Designing a minibinder against a tail assembly chaperone

The target is the tail assembly chaperone E/41/14-like protein.

Target sequence: MARVVDITDKLSFEGNPSLKIKGKKLEVNADAPTMLKVMGLMGSDDPGINEILTTYNMLFPDKSKEEIEKLKLDFNDLIVVVHEAIDLITGETNAQGEQ

Starting binder sequence: GRAARRALREFERDRRRAIREIRRLLRAIRRSDDPVERGLSFGLAGLALIKFFLLFQIALRRHPDDREAVREFERLNREVAAAFRRAQRAYEAR

Backbone model:
Amino acid sequence: MARVVDITDKLSFEGNPSLKIKGKKLEVNADAPTMLKVMGLMGSDDPGINEILTTYNMLFPDKSKEEIEKLKLDFNDLIVVVHEAIDLITGETNAQGEQ
Amino acid sequence: GRAARRALREFERDRRRAIREIRRLLRAIRRSDDPVERGLSFGLAGLALIKFFLLFQIALRRHPDDREAVREFERLNREVAAAFRRAQRAYEAR
Repeated sequence: MARVVDITDKLSFEGNPSLKIKGKKLEVNADAPTMLKVMGLMGSDDPGINEILTTYNMLFPDKSKEEIEKLKLDFNDLIVVVHEAIDLITGETNAQGEQ
Repeated sequence: GRAARRALREFERDRRRAIREIRRLLRAIRRSDDPVERGLSFGLAGLALIKFFLLFQIALRRHPDDREAVREFERLNREVAAAFRRAQRAYEAR
């Protein structure tokens, strides 16, 4: 016998956050499947450059990646962008509600 | 250089923040019997490690010629990695 529980009222349904670069808003994937994949990739205690690139591809929808490519960032700037995206989705400022 | 020493002080603050977060997650892993909560806490510890690793790469690339600063950046990065390994061991112990 299968149970059905409606949990709609327990969910926030928050959309994806965004980064702003030169006036453009760039959506960042913060959905649960994406977060689980990034977390799974990072079960290593010694991440390398390839993990940075994989994270970039997972965190940014194609539309955001197209806009980032138009910026023609050097590698150092791309690393900064990935850092800011992770900082945004880990919720250092959001998950704790710190004001 | 002076710029590198300023970057090292900022990186030391970043290291303390990262280790505090990883230790908080380690405690959550140790106290919980719920495999979902344990898995999420470990995943978040991994994200904290990656976030710090990105700061480490930025520091190295901005100050490549200051050999003393590079050694200190590397030492501090190893400390964060060590904190993560403790969380990893706690997660895997169950």

All structures and binding effects described here are predicted by computation, and none has been measured.

Trial 1 swaps R to K at position 85, in the binder's third helix. Predicted binding is essentially unchanged, so the starting design remains the baseline, the best design so far and the one each trial builds on. Both side chains lie against target D45 and form a salt bridge with it, which suggests that either positive group serves.

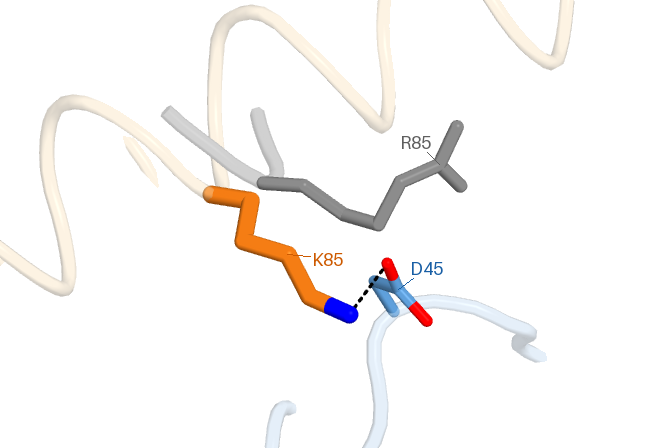
The R to K swap at position 85 beside target D45, with the old side chain gray, the new one orange and the target blue. Dashes in these pictures mark polar contacts in a single prediction; only those that persist from model to model count as bonds in the text.

Trial 2 makes two swaps in the second helix, L to K at position 54 and R to A at position 61. The design ranks lower and is set aside. In the baseline, binder L54 sits among target I52, I79, V82 and H83, while binder R61 rests on target F75 and N76. The variant cannot be placed reliably on the target. Burying a charge in a largely hydrophobic patch is a plausible cause, but the two effects cannot be separated.

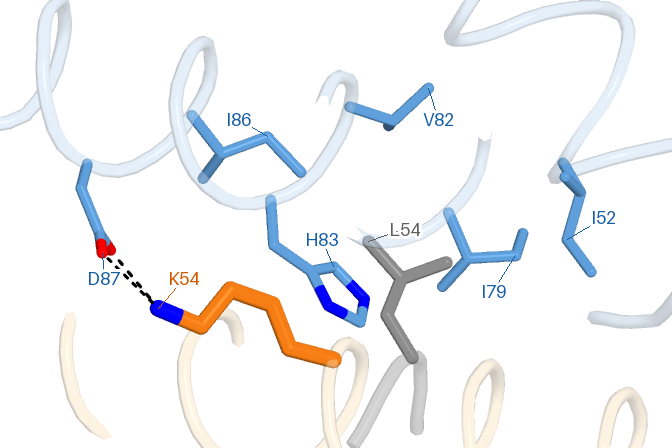
The L to K swap at position 54, with target I52, I79, V82, H83, I86 and D87.

Trial 3 changes I to L at position 50, in the second helix. Predicted binding is far stronger, and this becomes the baseline. Binder I50 touches target M42, whereas L50 reaches both M42 and I86. Leucine branches farther from the backbone than isoleucine, which may help it span the two, and it generally suits a helix better. Elsewhere, binder Q57 meets target I79 and binder R85 gains a salt bridge to target D46, while binder K51 leaves target H83.

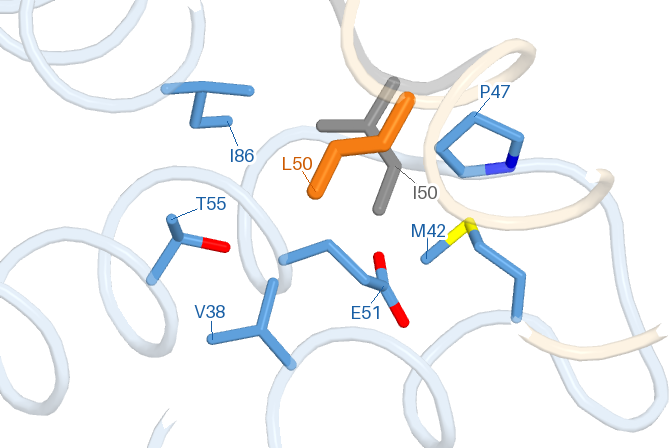
The I to L swap at position 50, with target residues including V38, M42 and I86.

Trial 4 swaps R to E at position 61. Predicted affinity is much lower, and the baseline stands. Binder R61 lies along target F75, N76 and I79 and hydrogen-bonds to N76. Glutamate shortens the side chain and reverses its charge, but the variant yields no trustworthy bound structure, so there are no new contacts to explain the drop.

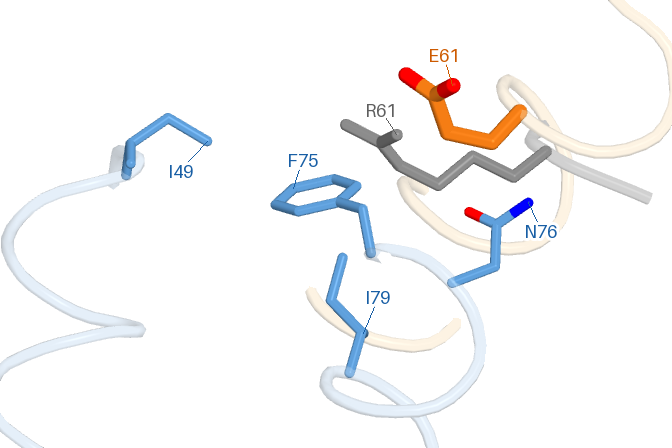
The R to E swap at position 61, with target I49, F75, N76 and I79.

Trial 5 tries R to G at position 61. Predicted binding is about the same, and the swap is not kept. Glycine has no side chain and only grazes target N76, giving up the arginine's packing and hydrogen bond. Those contacts evidently contribute little on balance, however useful they look in a structure.

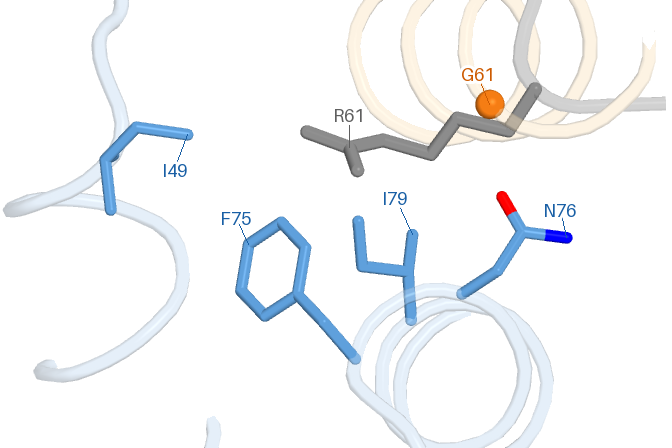
The R to G swap at position 61, with target I49, F75, N76 and I79.

Trial 6 changes L to F at position 54. The design is predicted to bind far worse, so leucine stays. The ring keeps the leucine's contacts with target I52, V82, H83 and I86 and adds I79, while binder L49 picks up target M42. The contacts alone do not explain the loss. A large, flat ring may simply fit this patch less comfortably than a compact aliphatic group.

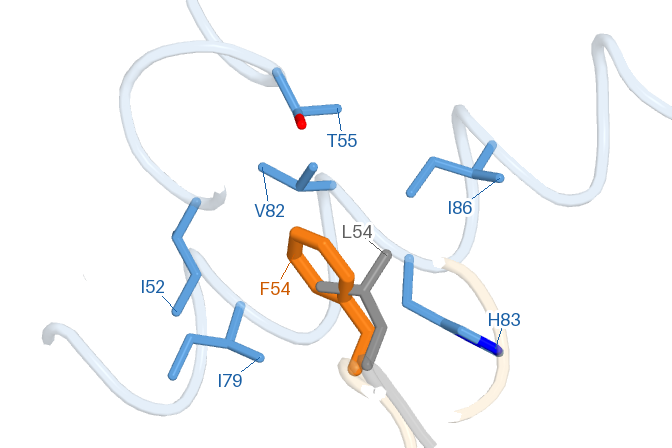
The L to F swap at position 54, with target I52, T55, I79, V82, H83 and I86.

Trial 7 swaps R to M at position 61. Predicted binding is sharply reduced, and the swap is dropped. Methionine still covers target F75, N76 and I79, but the hydrogen bond to N76 goes, and binder Q57 loses target I79. Glycine also lacks that bond and is tolerated, so disturbance of the neighboring packing is the more plausible explanation.

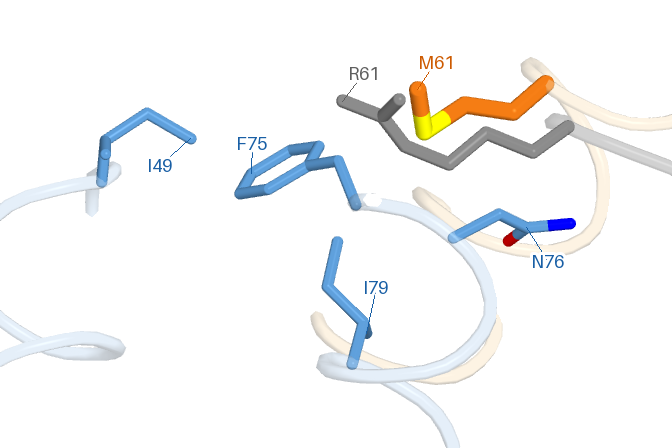
The R to M swap at position 61, with target I49, F75, N76 and I79.

Trial 8 changes L to Y at position 49, in the second helix. Predicted affinity is higher, and the tyrosine is carried forward. Where leucine touches target P47, tyrosine lies against target M42. Binder F53 also gains target M42, binder Q57 gains target I52 and binder F84 gains target G43, although the salt bridge from binder R85 to target D46 is lost. Aromatic rings pair well with methionine, and the benefit may come from the interface closing around target M42.

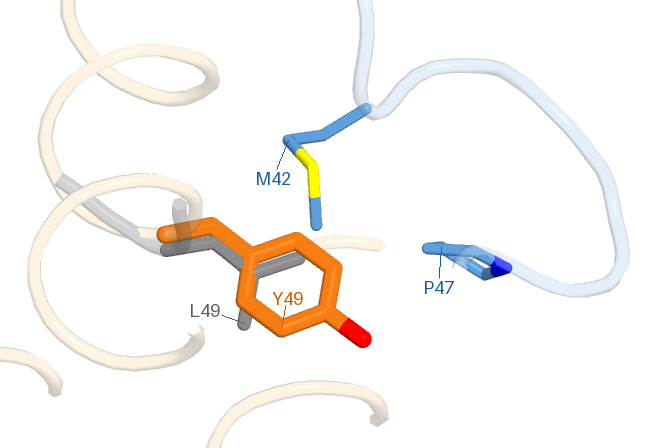
The L to Y swap at position 49, with target M42 and P47.

Trial 9 combines L to I at position 44 with R to G at position 61, both in the second helix. Predicted binding is improved, and both swaps enter the baseline. Either residue at 44 only brushes target M39. Binder G61 trades packing on target F75, N76 and I79 for a faint touch on N76, and binder F53 loses target P47. These contacts do not account for the gain. The neutral result for glycine in trial 5 hints at a role for binder I44, but that comparison uses a different baseline.

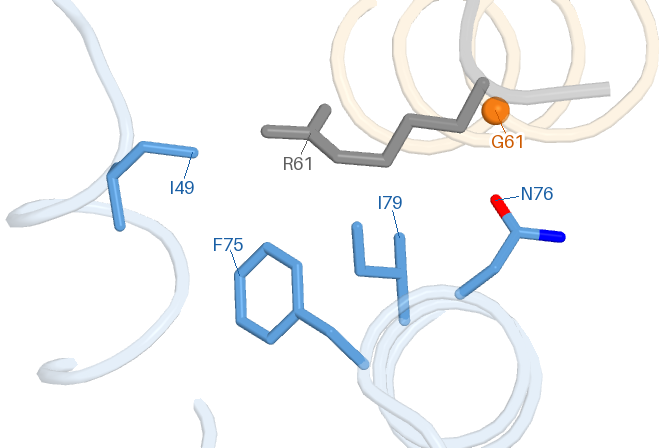
The R to G swap at position 61 in this pair, with target I49, F75, N76 and I79.

Trial 10 swaps Y to Q at position 49. The design ranks far lower, and tyrosine is retained. Glutamine sits on target P47 instead of M42, and binder F53 likewise shifts from M42 to P47. Binder Q57 loses target I52, and binder F84 loses target G43. This undoes the packing gained in trial 8, supporting the idea that the tyrosine organizes its neighbors.

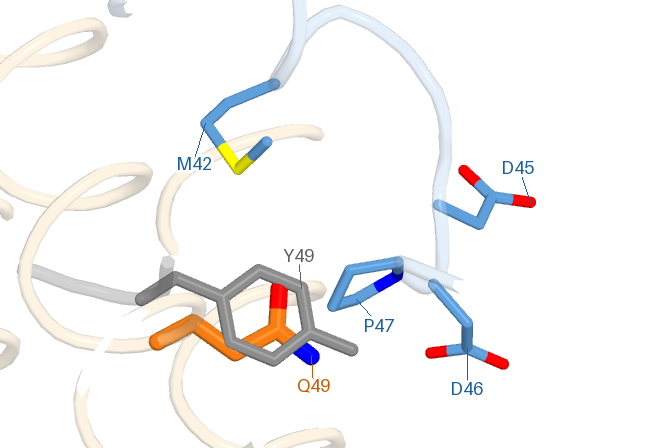
The Y to Q swap at position 49, with target M42, D45, D46 and P47.

Trial 11 changes L to F at position 55, in the second helix. Predicted binding is much weaker, leaving the baseline as it is. Both side chains rest against target H83, so the contacts offer no explanation. The ring's bulk or rigidity may be unsuitable here.

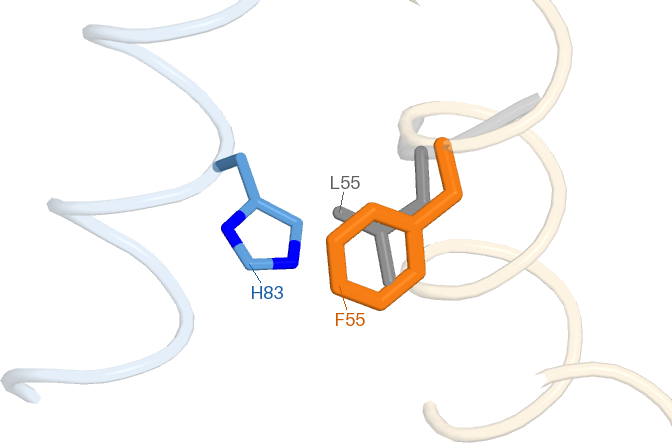
The L to F swap at position 55, with target H83.

Trial 12 swaps F to N at position 84, in the third helix. Predicted affinity is lower, and the swap is not kept. Binder F84 packs against target M42 and G43, whereas asparagine hydrogen-bonds to the backbone of M42. Binder Q57 also gains target I49. A polar group must shed water to form such a bond, which probably leaves too little benefit to replace the ring's packing.

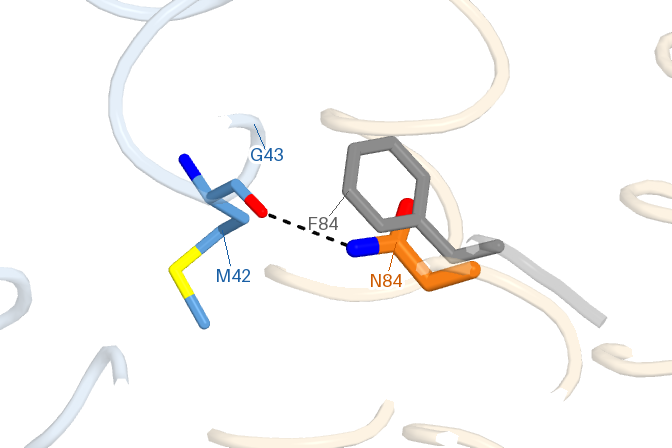
The F to N swap at position 84, with target M42 and G43.

Trial 13 pairs R to K at position 17, in the first helix, with F to L at position 84. The variant is predicted to bind worse, and neither swap is kept. Neither residue at 17 contacts the target consistently. Binder L84 holds on to target M42 but no longer reaches target G43. The smaller hydrophobic surface is the likelier cause, though this trial does not isolate it.

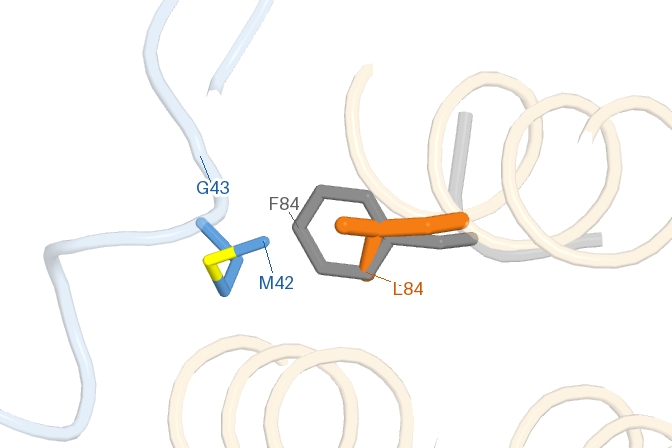
The F to L swap at position 84, with target M42 and G43.

Trial 14 changes G to L at position 43 of the binder, in its second helix. Predicted binding is reduced, so glycine stays. Glycine scarcely meets target M39, while leucine packs against target M35, L36 and M39. Binder F42 gains target M39, binder F53 gains target P47, and binder R85 hydrogen-bonds to the backbone of target D45. However, binder F84 loses both target M42 and G43. The added bulk may shift the binder, creating new contacts at the expense of more valuable ones.

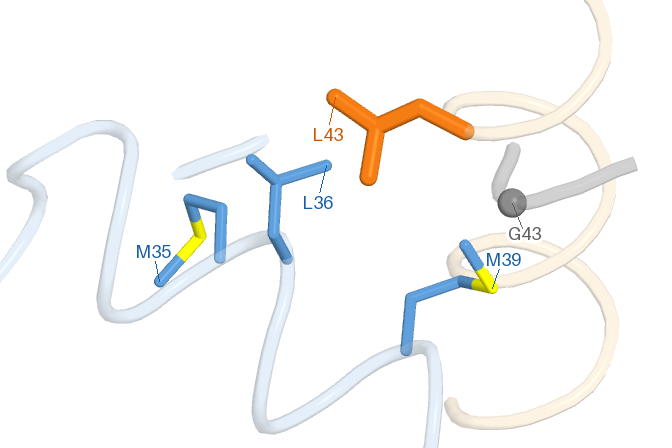
The G to L swap at binder position 43, with target M35, L36 and M39.

Trial 15 swaps K to D at position 51, in the second helix, and Q to L at position 88, in the third. The design ranks much lower and is discarded. Binder K51 forms salt bridges with target D87 and E92. Aspartate keeps the contact with target I86 and hydrogen-bonds to target H83, but it loses both bridges and puts a negative charge near D87. Binder L88 only skims target G43 and S44, without the glutamine's hydrogen bond to the G43 backbone. Binder F53, Q57 and F84 also lose target M42, I52 and G43 respectively, as binder Y49 and F53 gain target P47. Charge repulsion and the missing bond could both contribute.

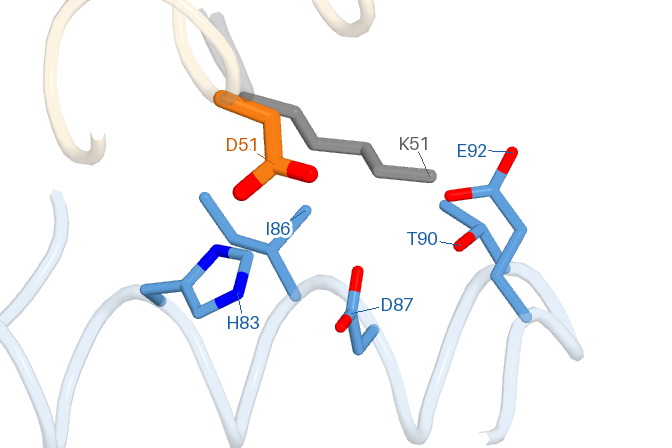
The K to D swap at position 51, with target H83, I86, D87, T90 and E92.

Trial 16 combines L to F at position 55 with F to R at position 84. Predicted binding is far weaker, and the baseline holds. Binder F55 still touches target H83, while binder R84 replaces packing on target M42 and G43 with a hydrogen bond to the M42 backbone. Binder F53 moves from target M42 to P47, and binder Q57 loses target I52 and I79. The swap at 55 is very costly alone in trial 11, so the arginine's share is uncertain.

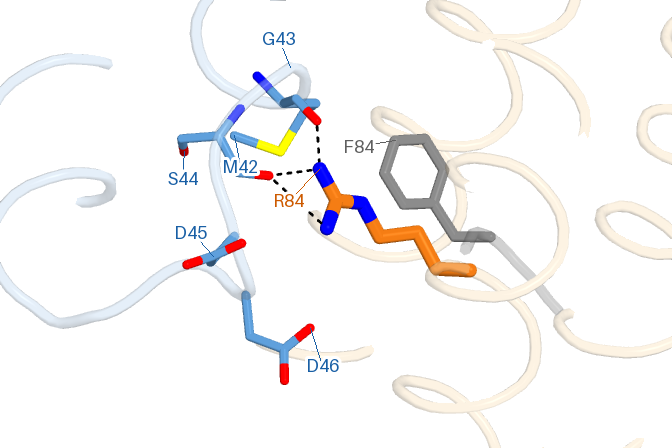
The F to R swap at position 84, with target M42, G43, S44, D45 and D46.

The best design overall is the one from trial 9, which ranks far higher than the start and has a confidently predicted interface. It carries L to I at position 44, L to Y at position 49, I to L at position 50 and R to G at position 61.

Final binder sequence: GRAARRALREFERDRRRAIREIRRLLRAIRRSDDPVERGLSFGIAGLAYLKFFLLFQIALGRHPDDREAVREFERLNREVAAAFRRAQRAYEAR

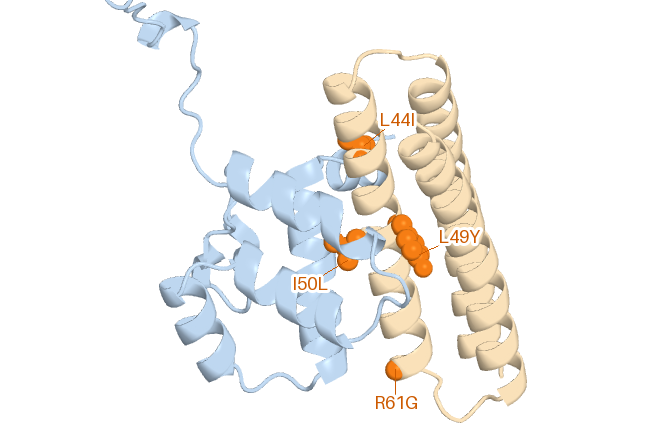
The whole final complex, with the target pale blue, the binder pale orange and the side chains that differ from the start as orange spheres.

Against this target, the predictions favor a helix with closely fitted hydrophobic side chains. Around target M42, they prefer the binder to have tyrosine at 49, leucine at 50 and, from the neighboring helix, phenylalanine at 84. Near target H83, they prefer leucine at binder positions 54 and 55. Binder L47, F53, Q57 and I58 complete the packing, although no trial varies them. The favored polar contacts come from binder K51, facing target D87 and E92, and binder Q88, bonding to the backbone of target G43, with the caveat that these two are tested only together. Binder position 61 needs no side chain.

The predictions argue against putting phenylalanine at binder position 54 or 55, leucine at 43, glutamine at 49, glutamate or methionine at 61, or asparagine at 84. Paired swaps also cast doubt on a charge at 54, an acid at 51 and other replacements for the ring at 84. Extra contacts alone do not ensure stronger predicted binding, and preserving the packing around target M42 appears to matter more.